Biochemist: Which surface does this 84-residue minibinder cover on its target, the glutaredoxin-like protein YDR286C homolog from Dictyostelia?

The target is: MLTKILNNFKSINIRFFTRPGCSLCQSAKEIIYPAVEEDFPTNRFTIEEIDIDKENNKQYFDKFKNDVPVGMIDQKIIFKHRIDEDKLYYDLETILRQQIKKEKEEKE

The starting binder is: DEEVEERFFDVMERVAKKNGLDELREYLKKNRSPDVPLMRLVAKAEKEAKNPKVKLYLFKFMDAAYDEEPESYEEFIKEVEADQ

Predicted structure:
Amino acid sequence: MLTKILNNFKSINIRFFTRPGCSLCQSAKEIIYPAVEEDFPTNRFTIEEIDIDKENNKQYFDKFKNDVPVGMIDQKIIFKHRIDEDKLYYDLETILRQQIKKEKEEKE
Amino acid sequence: DEEVEERFFDVMERVAKKNGLDELREYLKKNRSPDVPLMRLVAKAEKEAKNPKVKLYLFKFMDAAYDEEPESYEEFIKEVEADQ
Repeated sequence: MLTKILNNFKSINIRFFTRPGCSLCQSAKEIIYPAVEEDFPTNRFTIEEIDIDKENNKQYFDKFKNDVPVGMIDQKIIFKHRIDEDKLYYDLETILRQQIKKEKEEKE
Repeated sequence: DEEVEERFFDVMERVAKKNGLDELREYLKKNRSPDVPLMRLVAKAEKEAKNPKVKLYLFKFMDAAYDEEPESYEEFIKEVEADQ
């Protein structure tokens, strides 16, 4: 039952732009993963790590090489460089509330 | 809304007795803090719950709470009471 319910909604994907050897990226990782995995309902958020140093990610390298770590949902940047954990929680909460209201409207 | 939160815990107390939720209720009471939003505590409880029915109720409670409409809390309560 729970698995079927969890599979009936669209997860909100966070693109998390990083580089190898980036200490700020590692510090941000220690905040973003617990936030997504512990602070919100199961499967409501997912994290897609994007290594901007990979050859097929050149567009992201050009855009973010001086700004990593960067977190983005759709086209909106939700954090750069350092994560304020409280701000992250409330920003993600706001985004989730909007998504749930949108889901209810679509079920009409 | 604090009134709907109180109603939630009243319903969970009754449901806990019938569905093995006493451990959950004690966990929530033990870990409730003014420094942590209730929803963060409920989300953590949902992740740690081993009983699928408990996880489902916690997930549905959070959906109702995030909708922010009083009617959604009432719908959750009615659904839980009907499932008894």

Structural biologist: Binder helices 3 and 4 cover the target's loop around Asp39, Phe40 and Pro41, its N-terminal helix, and a helical face running from Tyr89 to Lys104. All structures and outcomes here are computed, and none is confirmed by experiment.

Biochemist: Does changing the binder's Phe59 to Tyr and Glu69 to Arg strengthen binding?

Structural biologist: Yes, predicted binding is stronger, making this the current lead. Tyr59 keeps the old ring's contacts with target Ile5, Leu6, Phe9 and Pro41 and adds Leu2 and Thr42. Glu69 has no regular partner, whereas Arg69 pairs with target Glu108. Binder Asp63 also gains a salt bridge to target Lys104. Either substitution could be responsible.

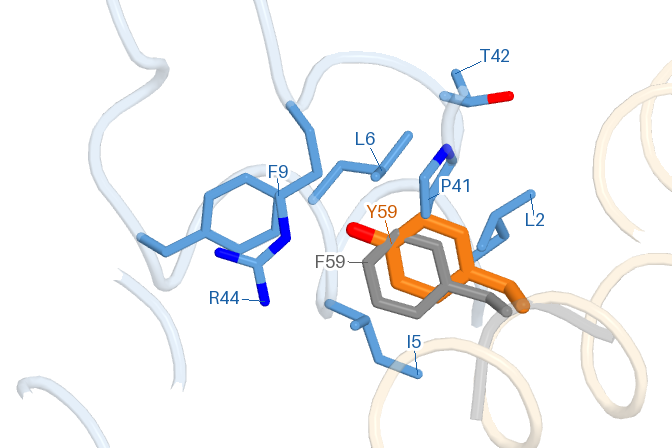
Phe59 to Tyr, with the old side chain gray, the new one orange, and target residues including Leu2, Phe9 and Pro41 blue. Throughout, dashed lines are the polar contacts of just the one model drawn; only those that persist from model to model count as bonds in the text.

Biochemist: What's the effect of Asp63 to Arg?

Structural biologist: Strongly negative, in the prediction. Aspartate forms salt bridges with target Arg44 and Lys104. Arginine touches target Phe9 but gives up both bridges and brings its positive charge near that same Arg44, so repulsion probably contributes.

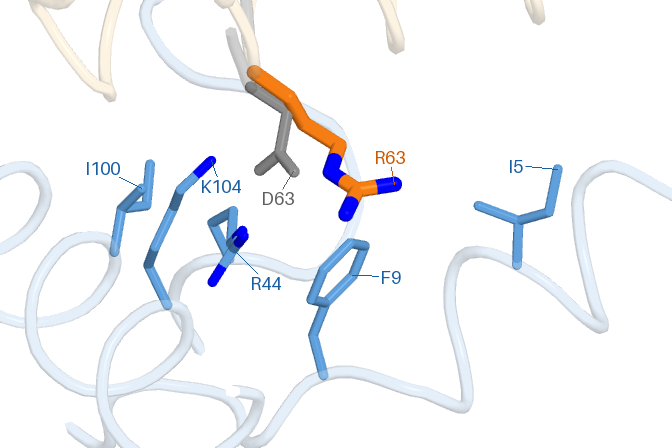
Asp63 to Arg, with target Phe9, Arg44 and Lys104.

Biochemist: Does Arg40 to Asn with Ala43 to Trp bind less well than the current lead?

Structural biologist: Yes, it is expected to bind far less well. In the lead, Arg40 pairs with target Asp39 and lies against Tyr89, while binder Ala43 nestles against target Asp39 and Phe40. The variant cannot be placed reliably, so lost charge pairing and crowding are only possible explanations.

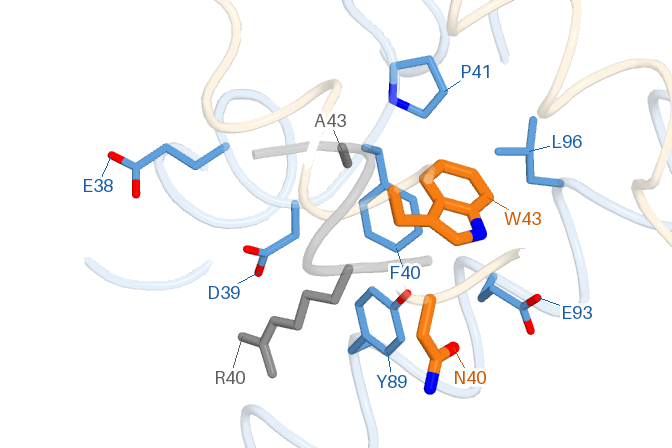
Arg40 to Asn and Ala43 to Trp, with target Asp39, Phe40 and Tyr89.

Biochemist: Is Lys47 to Thr with Tyr66 to Gln predicted to be the better binder?

Structural biologist: No, it is predicted to be much worse, with no dependable bound arrangement. The lead's Lys47 hydrogen-bonds to the backbone of target Phe40, and its Tyr66 sits among target Pro41, Glu93, Leu96, Arg97 and Ile100. Glutamine may fill that space poorly, though the substitutions aren't separated.

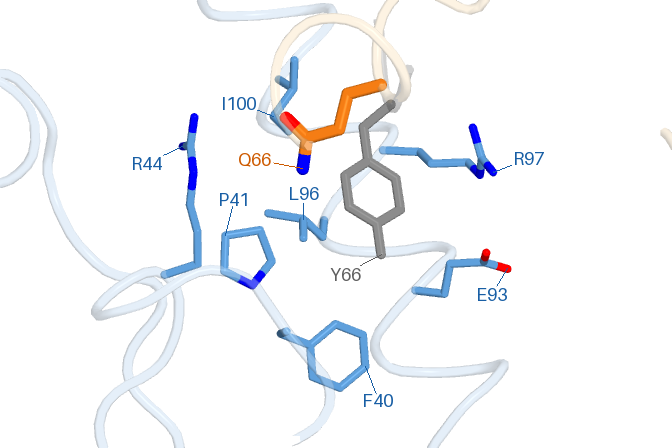
Tyr66 to Gln, overlaid on the earlier design's pose, with target Pro41, Leu96 and Ile100.

Biochemist: Take Lys47 to Arg, Leu56 to Ile, Tyr66 to Phe and Glu68 to Ile together: better, worse or equivalent?

Structural biologist: A far worse binder, as modelled. Beyond the contacts of binder positions 47 and 66, this puts at risk Leu56's contact with target Met1 and Leu2, and Glu68's salt bridges to target Arg97 and Lys101. Isoleucine cannot make such bridges, but the new geometry is uncertain and I can't single out a cause.

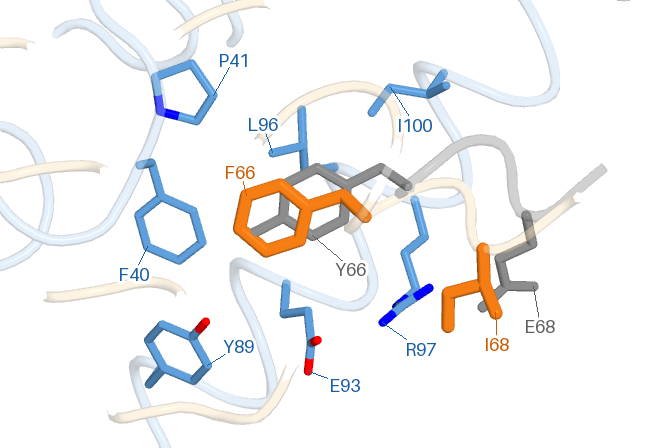
Tyr66 to Phe and Glu68 to Ile, with target Pro41, Glu93 and Arg97.

Biochemist: Is Ala43 to Leu alone worse than the current lead?

Structural biologist: Yes, computed binding is much worse, and the binder finds no convincing position. Alanine's methyl group sits directly against target Asp39 and Phe40. I infer there is little room for more, which also fits the tryptophan design.

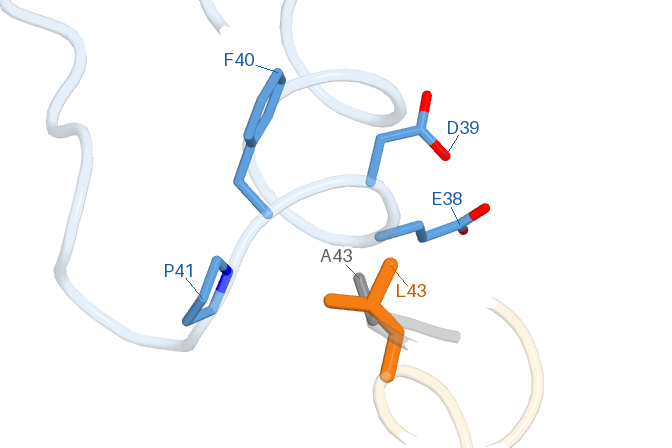
Ala43 to Leu, with target Asp39, Phe40 and Pro41.

Biochemist: Does Glu68 to Trp strengthen binding?

Structural biologist: No, predicted binding gets far weaker. Tryptophan still rests against target Arg97, but the salt bridges to Arg97 and Lys101 disappear. This basic patch seems to need an opposite charge as well as contact.

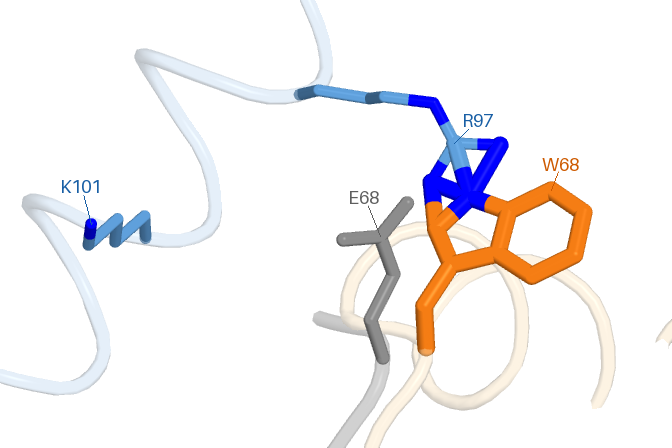
Glu68 to Trp, with target Arg97 and Lys101.

Biochemist: What effect does Tyr66 to Val have?

Structural biologist: A large negative one on modelled binding. Tyrosine spans the gap between target Pro41 and the helix bearing Leu96 and Ile100. Short, branched valine probably cannot, although there is no trustworthy complex to inspect.

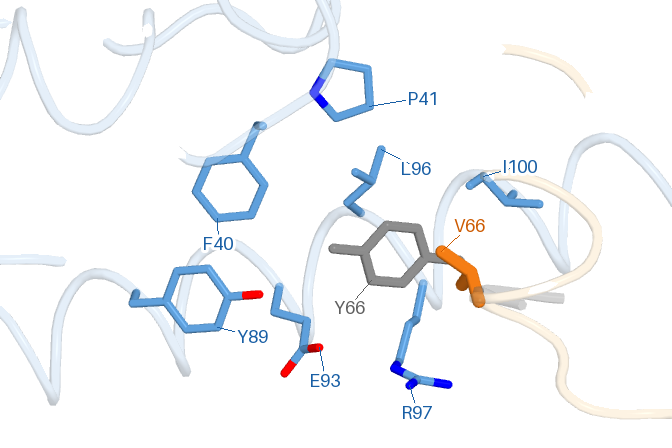
Tyr66 to Val, with target Pro41, Leu96 and Ile100.

Biochemist: Does the Ala65 to Trp design bind less well than the current lead?

Structural biologist: Yes, far less well by prediction. The backbone hydrogen bond to target Arg97 survives, but binder Asp63 and Arg69 lose their bridges to target Lys104 and Glu108, respectively. The bulky ring may shift this end of binder helix 4.

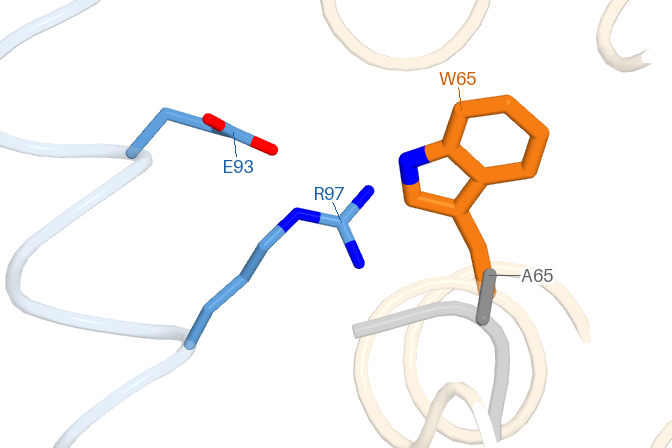
Ala65 to Trp, with target Glu93 and Arg97.

Biochemist: Is Pro34 to Ile predicted to give the better binder?

Structural biologist: Yes, it is predicted better and becomes the current lead. Neither residue at this loop position consistently touches the target, so the effect looks indirect, perhaps through a freer backbone. Binder Val36 takes over from Pro37 against target Tyr89, binder Asp67 gains a backbone hydrogen bond with target Lys101, and binder Glu75 pairs with target Lys104. Some packing against target Asp39 and Tyr90 is lost.

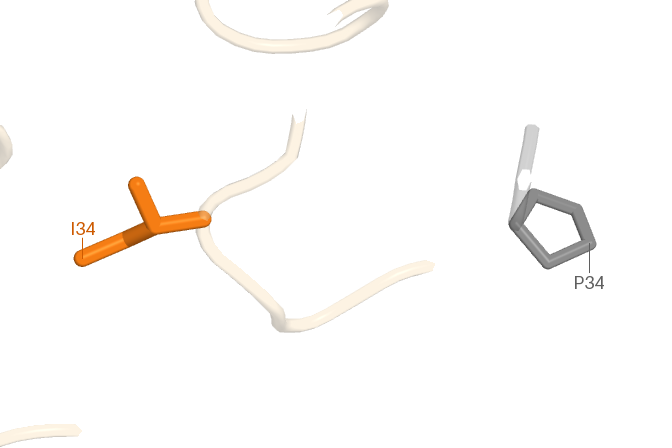
Pro34 to Ile, with the old binder overlaid on the new pose and no target residue near enough to draw.

Biochemist: How do you rate Val36 to Phe, Met39 to Tyr, Arg69 to Ser and Glu75 to Trp: better, worse or equivalent?

Structural biologist: Much worse in the prediction, with the placement unresolved. In the lead, Val36 meets target Tyr89 and binder Met39 just grazes it, so larger rings might crowd that spot. The other substitutions remove the charges that pair with target Glu108 and Lys104. Any of these could matter.

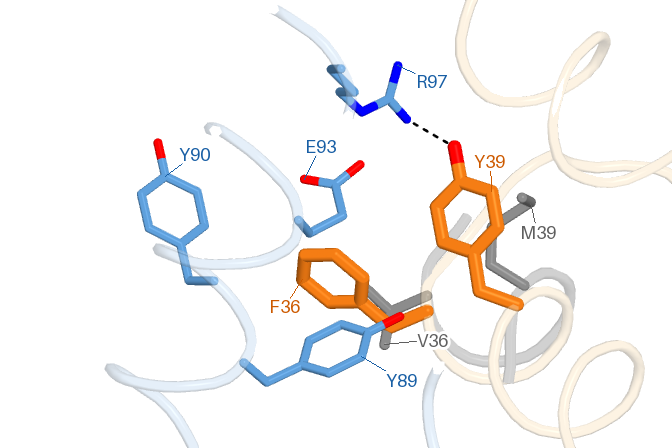
Val36 to Phe and Met39 to Tyr, with target Tyr89, Tyr90 and Glu93.

Biochemist: Is Lys55 to Gln with Tyr66 to Ser worse at binding?

Structural biologist: Yes, it is expected to be far worse, and no clear binding mode emerges. The lead's Lys55 touches target Leu2, which may matter. But serine removes the ring lying against target Pro41 and Leu96, and the valine design suggests that loss could suffice.

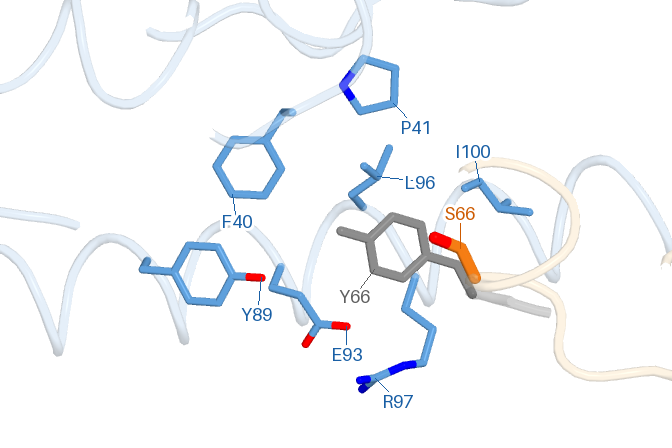
Tyr66 to Ser, with target Pro41, Leu96 and Arg97.

Biochemist: Does combining Lys17 to Arg, Lys44 to Arg, Asp63 to Ile and Pro70 to Asp strengthen binding?

Structural biologist: Yes, computed binding is stronger, and this is now the current lead. Binder Lys44 only brushes target Glu38, whereas arginine lies against it and pairs with target Asp39. Ile63 trades aspartate's salt bridges for nonpolar contact with target Ile100, so an acid isn't essential there. Binder positions 17 and 70 have no lasting target contact before or after. The credit belongs to the set.

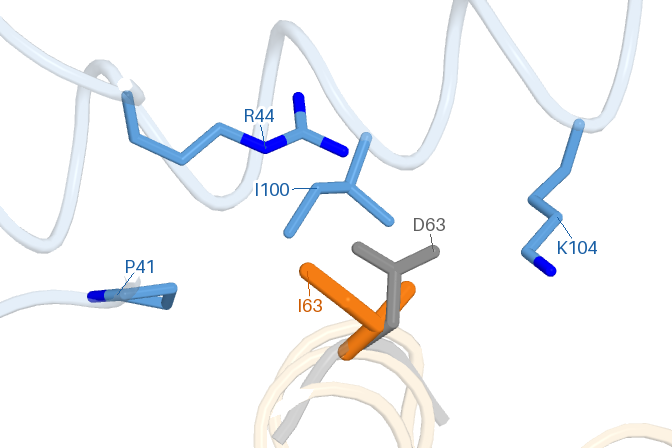
Asp63 to Ile, with target Arg44, Ile100 and Lys104.

Biochemist: What's the effect of Glu71 to Asp plus Ser72 to Leu?

Structural biologist: Sharply negative, as modelled. Neither acid at binder position 71 engages the target. Ser72 skims target Lys104, while leucine contacts it along with Met1 and Leu2. However, binder Leu56 loses target Leu2, and binder Glu75 loses its bridge to target Lys104. The new contacts may displace more useful ones.

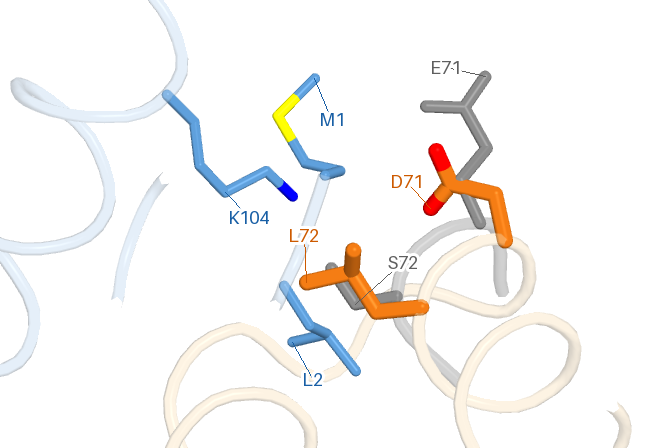
Glu71 to Asp and Ser72 to Leu, with target Met1, Leu2 and Lys104.

Biochemist: Does Met62 to Gln with Glu79 to Leu bind less well?

Structural biologist: No, it is predicted to bind about as well, and the lead stays. Glutamine, similar in length to methionine, keeps the contact with target Pro41, which binder Ile63 now touches too. Binder position 79 has no regular target partner either way.

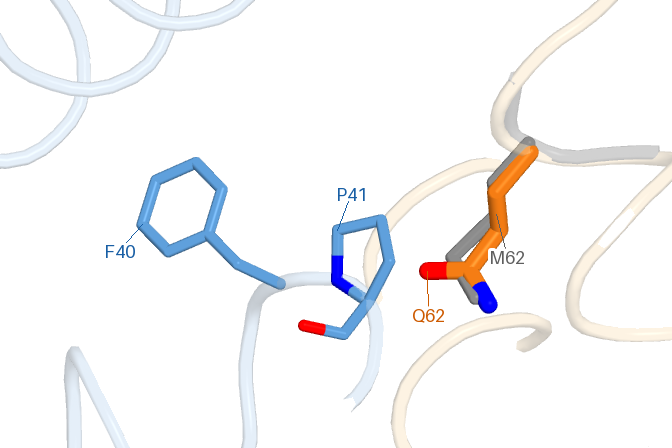
Met62 to Gln, with target Phe40 and Pro41.

Biochemist: Is a design with Ala43 to Glu, Met62 to Gln, Glu68 to Met and Glu75 to Ala predicted to be better?

Structural biologist: No, it is predicted far worse, and its position is too uncertain to read contacts from. It removes the acids that pair with target Arg97 and Lys104, and puts a larger, negative side chain where alanine meets target Asp39. Both are plausible costs.

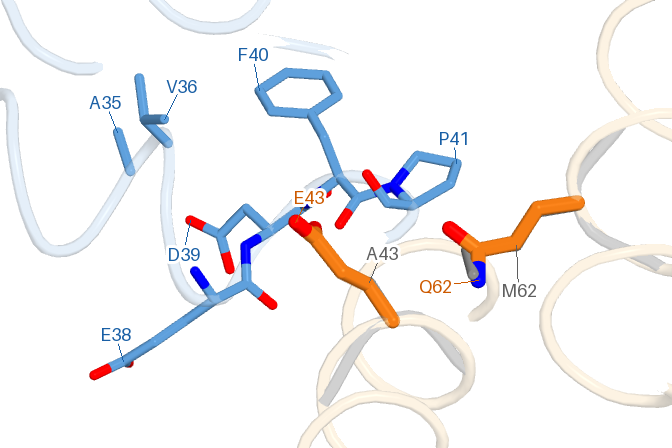
Ala43 to Glu and Met62 to Gln, overlaid on the earlier design's pose, with target Asp39, Phe40 and Pro41.

Biochemist: Tyr57 to Leu with Lys60 to Leu: better, worse or equivalent?

Structural biologist: About equivalent in computed binding, so neither is kept. Tyr57 makes no consistent target contact and Lys60 scarcely reaches target Ile5. Neither leucine engages the target, so there seems little to gain or lose.

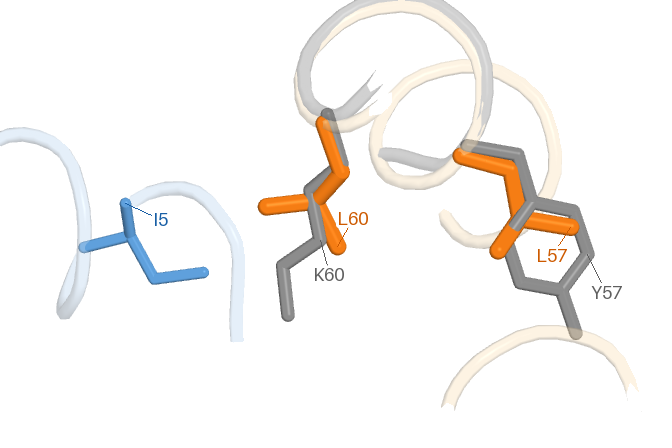
Tyr57 to Leu and Lys60 to Leu, with target Ile5.

Biochemist: Is Lys47 to Asn with Ile63 to Val worse than the current lead?

Structural biologist: No, it is predicted comparable, and the lead is unchanged. Asparagine preserves lysine's hydrogen bonds to the backbone of target Glu37 and Phe40, and also bonds to Thr42. Valine has only glancing contact with target Ile100. Elsewhere, binder Arg44, Lys55 and Leu56 gain contacts with target Glu38, Thr42 and Ile5, respectively, so gains and losses may cancel.

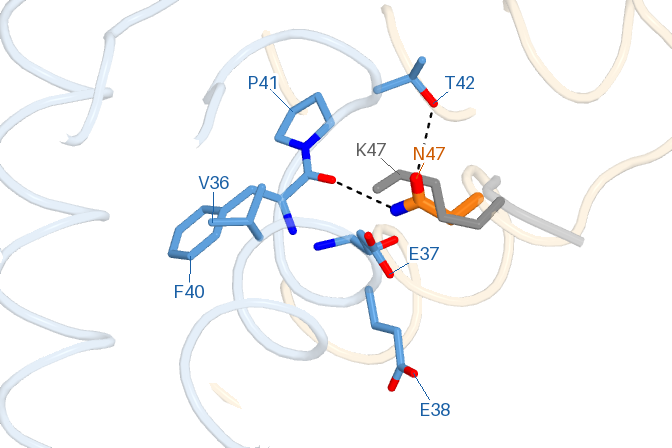
Lys47 to Asn, with target Glu37, Phe40 and Thr42.

Biochemist: Which design is best overall?

Structural biologist: The one carrying Lys17 to Arg, Pro34 to Ile, Lys44 to Arg, Phe59 to Tyr, Asp63 to Ile, Glu69 to Arg and Pro70 to Asp. It is predicted to bind far better than the start, with a confidently modelled interface.

Its sequence is: DEEVEERFFDVMERVARKNGLDELREYLKKNRSIDVPLMRLVARAEKEAKNPKVKLYLYKFMIAAYDERDESYEEFIKEVEADQ

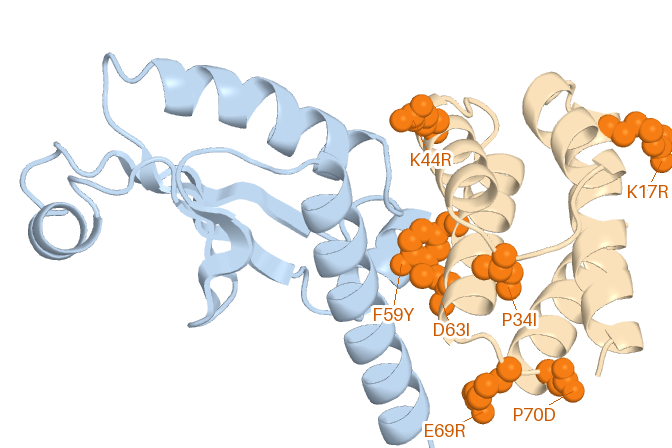
The whole final complex, with the target pale blue, the binder pale orange and side chains that differ from the start as orange spheres.

Biochemist: So what does this target want from a binder?

Structural biologist: The predictions favor a close fit around the target's Phe40 and Pro41 loop. On the binder, that means a small Ala43, a large aromatic Tyr66 reaching across to target Leu96 and Ile100, and a ring at 59 against target Leu6 and Phe9. Around these they favor complementary charges: binder Arg40 and Arg44 facing target Asp39, binder Glu68 facing target Arg97, and binder Glu75 facing target Lys104. Of those charges, only Glu68 is tested alone. They also prefer isoleucine to proline at binder position 34, outside the contact surface.

There is some latitude, at least in combination: the binder tolerates asparagine at 47, which still hydrogen-bonds to the target's backbone, glutamine at 62 and valine at 63. The predictions argue against enlarging Ala43, shrinking Tyr66, putting arginine at 63 or tryptophan at 65, and trading Glu68's charge for hydrophobic bulk.